# Side-chain swaps in a nanobody against a Mur ligase domain protein

The target was the Mur ligase C-terminal domain-containing protein from Hydrogenedentes bacterium.

Target sequence: MRFRVLRVGPLHVFDDSYNANPASMAAALEALALRAQGGRRIAALGAMLELGEETSAWHRQTGETAARHGVTHLFARGPNARDMIEGARAAGVPHAECIEEHDAIARAVRDVAGPGDSLLVKGSRGMRMERVIECLRALYGEST

Starting nanobody, numbered sequentially along the chain: EVQLVESGGGLVQAGGSLRLSCVASGIGANLNFMAWYRQPPGNERDWVATIRGSSTFYADSVKGRFTVSRDNAKNTLYLQMNSLEPEDTATYYCWDHNRKIWGQGTLVTVSS

Here is the predicted structure of the unmutated complex.
Amino acid sequence: MRFRVLRVGPLHVFDDSYNANPASMAAALEALALRAQGGRRIAALGAMLELGEETSAWHRQTGETAARHGVTHLFARGPNARDMIEGARAAGVPHAECIEEHDAIARAVRDVAGPGDSLLVKGSRGMRMERVIECLRALYGEST
Amino acid sequence: EVQLVESGGGLVQAGGSLRLSCVASGIGANLNFMAWYRQPPGNERDWVATIRGSSTFYADSVKGRFTVSRDNAKNTLYLQMNSLEPEDTATYYCWDHNRKIWGQGTLVTVSS
């Protein structure tokens, strides 16, 4: 199983940061929704790489899927992150934003997170989204 | 420097009740944004309940059975746990969200 559940500060973190494609993004967002227990649903998503000519449409669809699964905050980085954010906003995600730096994403998550909230972290290998988790642990004084 | 100490855990039969306390000590203790978590044996800490100002929030698994409250004069956070089930067995921790600190935990064991 590539999907790990961690606790960072008050957050339940669903670490699925190894890689991504459209099907695995949709599955991870569904898993986030099913595993959330009354808190808000936050997503930190890196771009999906090597998708060919339909890359923009796939990123927009991922943003729409986040909305369908009740994501309230979406932070996206990498190529076509804008498409993901536009899809999310159009489908009703209240807070969707492109943020390129891993540490800035972690700070944005820390600023909005509260007890009971859940965070999905996922993206293509080259997006190195595991660094968001590392930065977030440091912000909560939990560095390993 | 604020410290959190939980108490009130113990062994209880299924269907029973317990009230947990979390006492905050130290300069400027403030219970405005607090939460209860629990850690079942062999698992991560899971969120149970939050109190923020006058609002309360509960995990789905405990709604209707658990009540979070506080007494600011005593610097004490409470968790009233009713209709306990074996799945409620865990070490219970309080969390001060503004100070980002945990208590030491109190063990609750619910026997069938």

Every gain, loss or lack of change described here was estimated by computation, as was every structure, and none was measured.

1. The predicted affinity conferred by A59V exceeded that of the starting design. Ala59, in the binder's CDR2, only grazed target Gln37, and valine did the same, but the nanobody settled into a different pose. Binder Phe33 gained contact with target Gly114, binder Thr50 formed a hydrogen bond to the backbone of target Pro115, and binder Arg52 came near the like-charged target Arg40. In exchange, binder Tyr37 lost its packing against target Pro10 and its hydrogen bonds to the target backbone at Pro10 and Gly116. The gain may therefore have owed more to the rearrangement than to any direct contact by valine. This mutant became the working design.

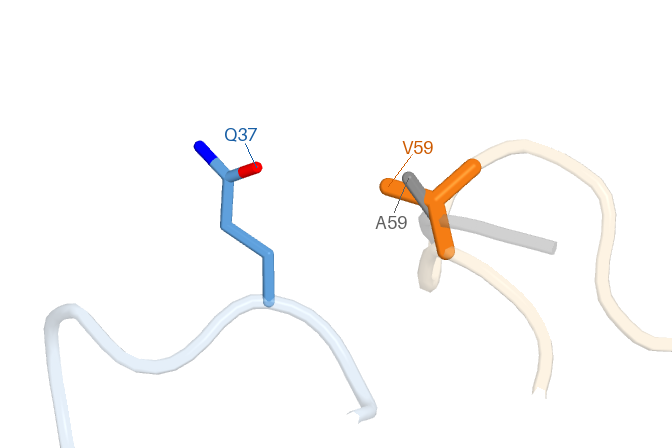
The A59V swap beside target Gln37, with the old side chain in gray, the new one in orange and the target in blue. Dashes in these pictures mark polar contacts in a single prediction; the text counts only contacts that most of the models share.

2. What R52N did to predicted binding was weaken it severely. In the working design, Arg52 of CDR2 donated a hydrogen bond to the backbone of target Val112, despite the nearby positive charge of target Arg40. With asparagine, the nanobody could not be placed reliably on the target. Removing a like charge might seem helpful, but the shorter side chain probably could not reach the same backbone partner. Arg52 was retained.

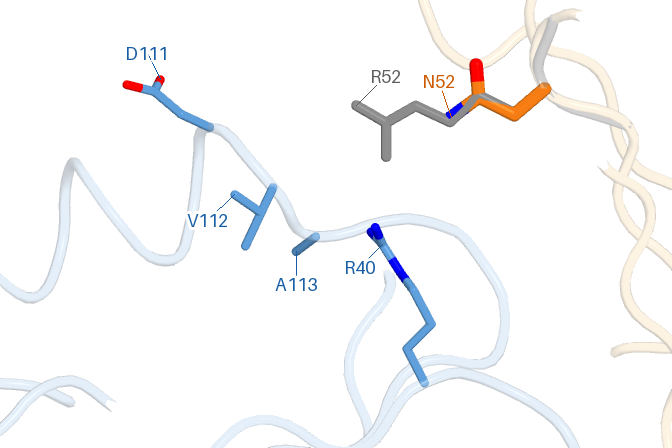
R52N laid onto the earlier design's pose, with target Arg40, Asp111, Val112 and Ala113.

3. Modelling F57Y suggested better binding to the target. Phe57, in CDR2, lay against target Arg40, and tyrosine kept that contact. An aromatic ring suits the flat, charged end of an arginine, and a hydroxyl may make the ring more comfortable in polar surroundings. No new hydrogen bond appeared, however, so the contacts alone did not explain the gain. Tyr57 joined Val59 in the working design.

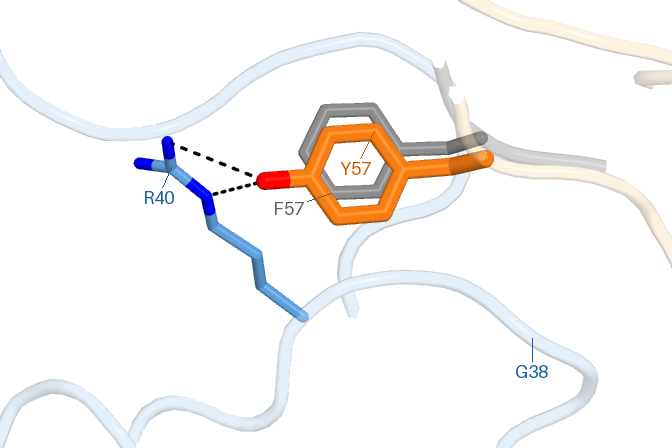
The F57Y swap with target Gly38 and Arg40.

4. With M34A, the computed affinity trailed that of the working design. Neither methionine nor alanine at this CDR1 position made a lasting contact with the target. The residue usually points into the core of a nanobody, so shortening it may have loosened the support for its neighbours Phe33 and Ala35, both of which touched target Pro115. The swap was dropped.

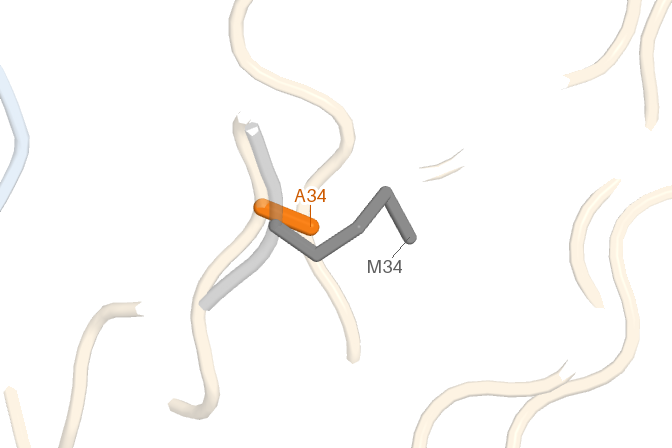
The M34A swap, with no target residue near enough to be drawn.

5. The predicted effect of H97Y was to weaken binding greatly. His97, in CDR3, rested against target Pro10 and Pro115 and formed a hydrogen bond to the backbone of target Ala113. The tyrosine mutant gave no dependable model of the complex. Tyrosine is also aromatic, but it is longer and carries its polar group at the far tip, so it probably could not fit against both prolines while preserving that bond. Histidine stayed.

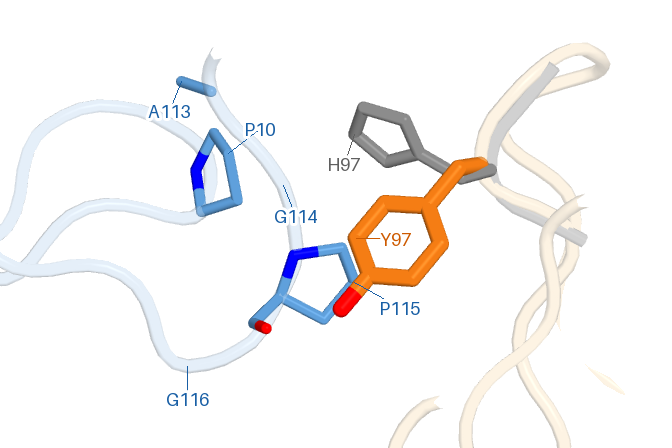
H97Y superimposed on the earlier design's pose, among target Pro10, Ala113, Gly114, Pro115 and Gly116.

6. Calculations on A35P pointed to far poorer binding. The methyl group of Ala35, in CDR1, sat against target Pro115, whereas the proline mutant had no well-defined position on the target. Proline adds bulk, restricts the backbone and removes an amide hydrogen that a strand normally uses for pairing. Any of these could have disturbed such a close contact, and the working design kept alanine.

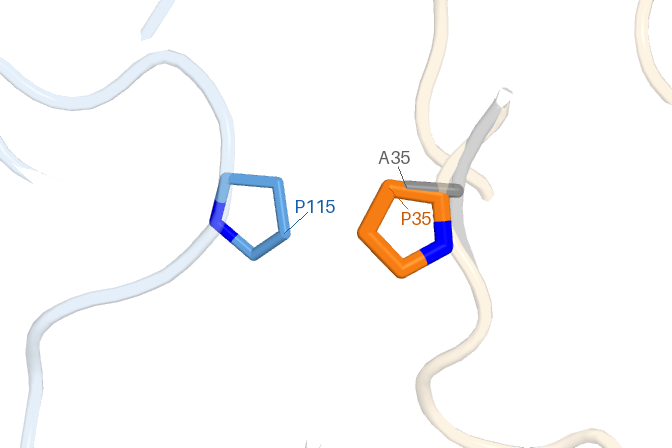
A35P placed on the earlier design's pose, next to target Pro115.

7. The affinity expected from V59S fell below that of the working design. Serine, like valine, made only glancing contact with target Gln37, so the contacts offered no clear cause. Since valine had now outperformed both alanine and serine, its larger, branched, nonpolar side chain may have helped to seat this part of CDR2. Val59 remained.

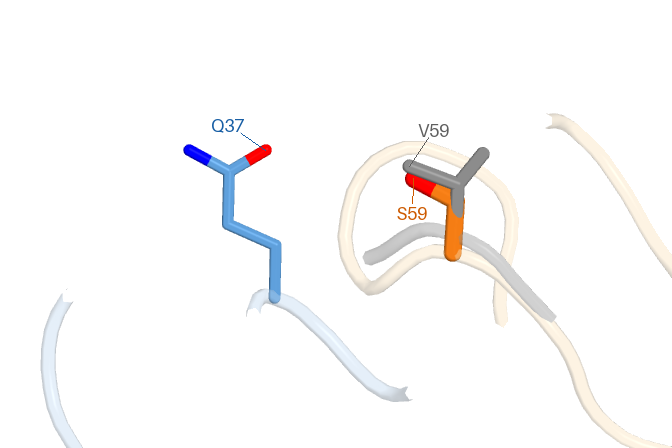
The V59S swap beside target Gln37.

8. What Y58K did to modelled binding was leave it about as it was. Tyr58 of CDR2 just brushed target Gln37 and Gly38, and lysine did likewise. That a flexible, charged side chain could replace an aromatic one suggested that the position contributed little to recognition, although it lay between two that mattered. The swap was not carried forward.

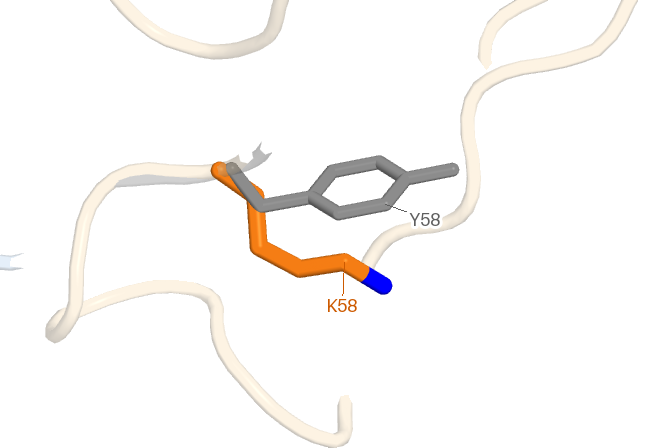
The Y58K swap, with no target residue within drawing distance.

9. Modelling R52Q indicated much poorer binding to the target. The swap removed the arginine that bonded to the backbone of target Val112, and no trustworthy pose emerged in its absence. Glutamine reaches farther than asparagine and can also donate hydrogen bonds, but a neutral amide of either length was apparently no substitute for arginine. The working design was unchanged.

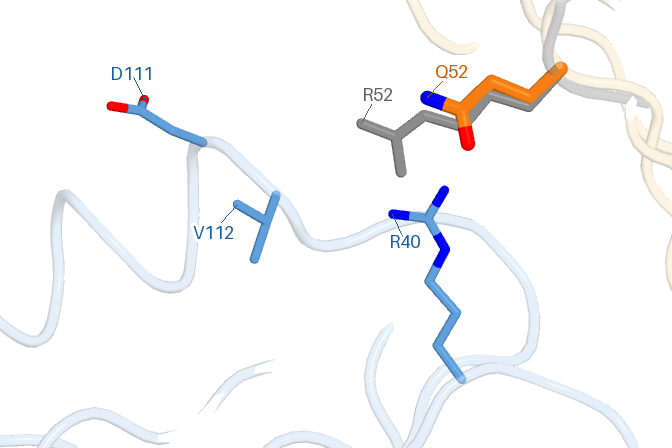
R52Q overlaid on the earlier design's pose, with target Arg40, Asp111 and Val112.

10. The predicted affinity conferred by R52G lagged far behind that of the working design. Glycine left no side chain either to repel target Arg40 or to reach target Val112, and the nanobody's placement again became uncertain. Taken together, the three replacements implied that arginine's reach and hydrogen bonding were worth more in this pose than relief from the neighbouring charge. Arg52 was kept.

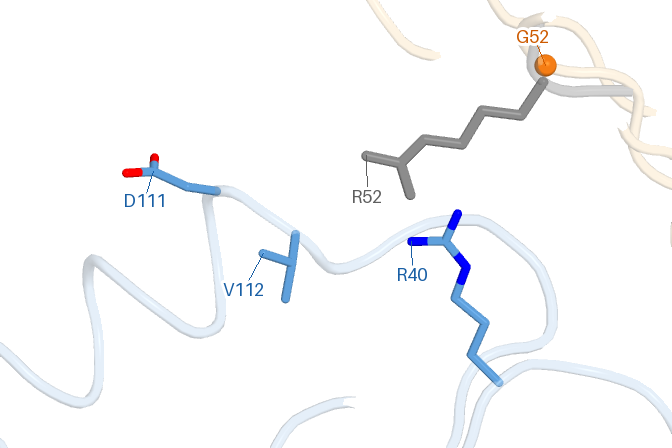
R52G set onto the earlier design's pose, near target Arg40, Asp111 and Val112.

11. The computed effect of A35V was a sharp weakening of binding. Where alanine had fitted against target Pro115, valine yielded no reliable arrangement of the two proteins. Valine is well suited to strands, so the backbone penalty peculiar to proline could not account for both losses at this position. The simpler inference was that there was room for little more than a methyl group. Ala35 stayed in place.

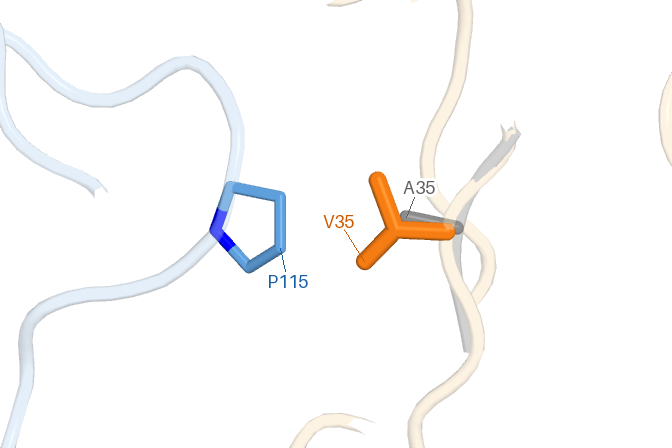
A35V laid onto the earlier design's pose, beside target Pro115.

12. Modelling F33Y and K100F together suggested better binding to the target. In CDR1, Phe33 had touched target Gly114 and Pro115, and tyrosine kept only the proline contact. In CDR3, Lys100 had lain against target Tyr140 in the starting design but by now had no consistent partner. Phenylalanine there packed against Arg110 and Tyr140, both in target helices and both natural partners for an aromatic ring. The pose also moved. Binder Tyr37 regained its packing and backbone hydrogen bond with target Pro10, and binder Trp95 reached target Gly9. Meanwhile, binder Trp47 left target Gly38 and Gly39, and binder Thr50 lost its bond to target Pro115. The new aromatic contacts were a plausible source of the gain, but neither swap was tried alone, so the credit could not be divided. Both entered the working design.

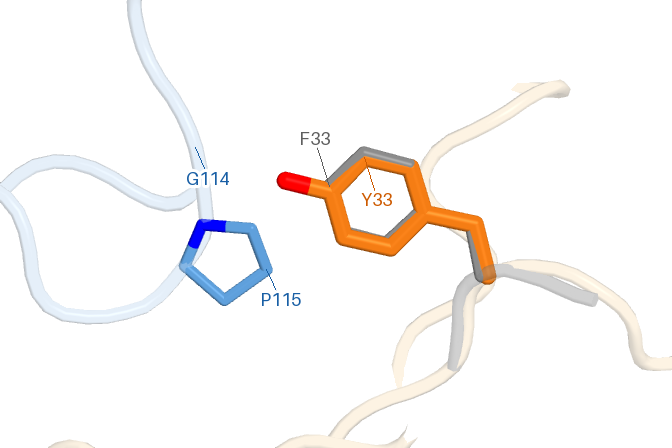
F33Y with target Gly114 and Pro115, the old binder laid onto the new pose.

13. The affinity predicted for F100N fell far short of that of the working design. With the ring that had spanned target Arg110 and Tyr140 gone, the complex could no longer be modelled with confidence. A small polar amide offers little surface for stacking, and the result suggested that the design had come to depend on that packing. It did not establish whether binder Tyr33 had also helped. Phe100 was retained.

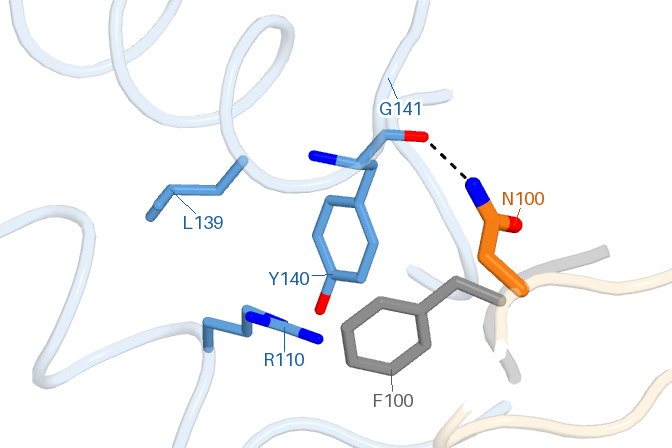
The F100N swap with target Arg110, Leu139, Tyr140 and Gly141.

14. What S54G did to predicted binding was leave it essentially unchanged. Neither serine nor glycine at this CDR2 position held a stable contact with the target, which probably explained why losing the hydroxyl and freeing the backbone mattered so little. The working design kept serine.

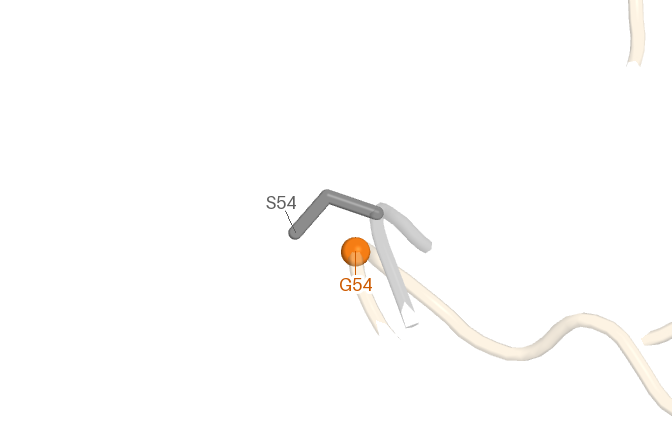
The S54G swap, with no target residue close enough to appear.

15. Calculations on Y33E combined with F100N suggested far poorer binding. Binder Tyr33 had covered target Pro115, and binder Phe100 had lain against target Arg110 and Tyr140. Without the two rings, no credible pose was found. Glutamate would seem a poor partner for proline's nonpolar ring, but F100N had already caused a large loss by itself, so Y33E could be said only to have provided no rescue. Neither swap was adopted.

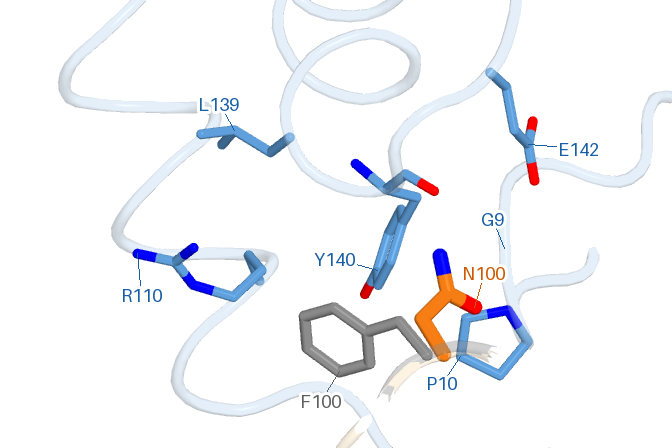
F100N from the double mutant, laid onto the earlier design's pose, with target Gly9, Pro10, Arg110, Leu139, Tyr140 and Glu142.

The best design overall was mutant 12, which carried F33Y, F57Y, A59V and K100F. It was predicted to bind far better than the starting nanobody, and its interface was modelled with confidence.

Final sequence: EVQLVESGGGLVQAGGSLRLSCVASGIGANLNYMAWYRQPPGNERDWVATIRGSSTYYVDSVKGRFTVSRDNAKNTLYLQMNSLEPEDTATYYCWDHNRFIWGQGTLVTVSS

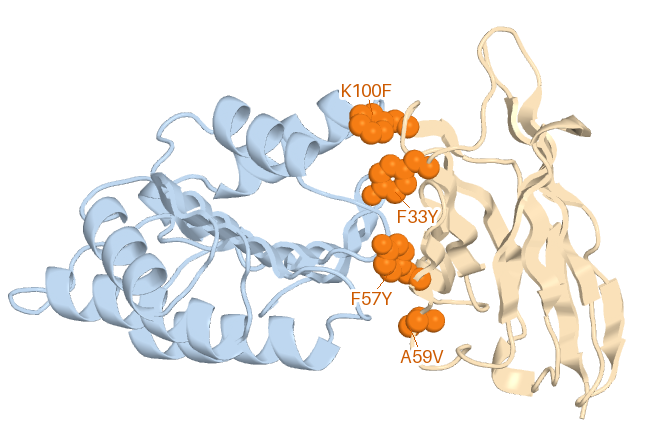
The whole final complex, with the target in pale blue, the binder in pale orange and the side chains that differ from the start as orange spheres.

The predictions favored a binder that surrounded two of the target's loop prolines, Pro10 and Pro115, with rings and formed hydrogen bonds to the nearby backbone. Binder Tyr33 and Trp47 met Pro115, Trp95 met Pro10, and Tyr37 and His97 touched both while supplying the hydrogen bonds. The fit appeared tight, with alanine preferred at binder position 35 and histidine at 97. The framework carried a good share of the interface, through Tyr37 and Trp47 and through Arg45 and Trp102 against target Arg7, although these residues were never varied.

Around that centre, the models preferred an aromatic ring at binder position 100 for target Arg110 and Tyr140, valine at 59 against target Gln37, and tyrosine over phenylalanine at 57. They also favored keeping binder Arg52, even though neither it nor Tyr57 was among the main contacts of the final pose. Binder positions 54 and 58 tolerated the swaps tried. The changes to avoid, on these predictions, were added bulk at 35 or 97, a small polar residue at 100, a cut to alanine at 34, and a shorter, neutral side chain at 52, however attractive the removal of a like charge might look.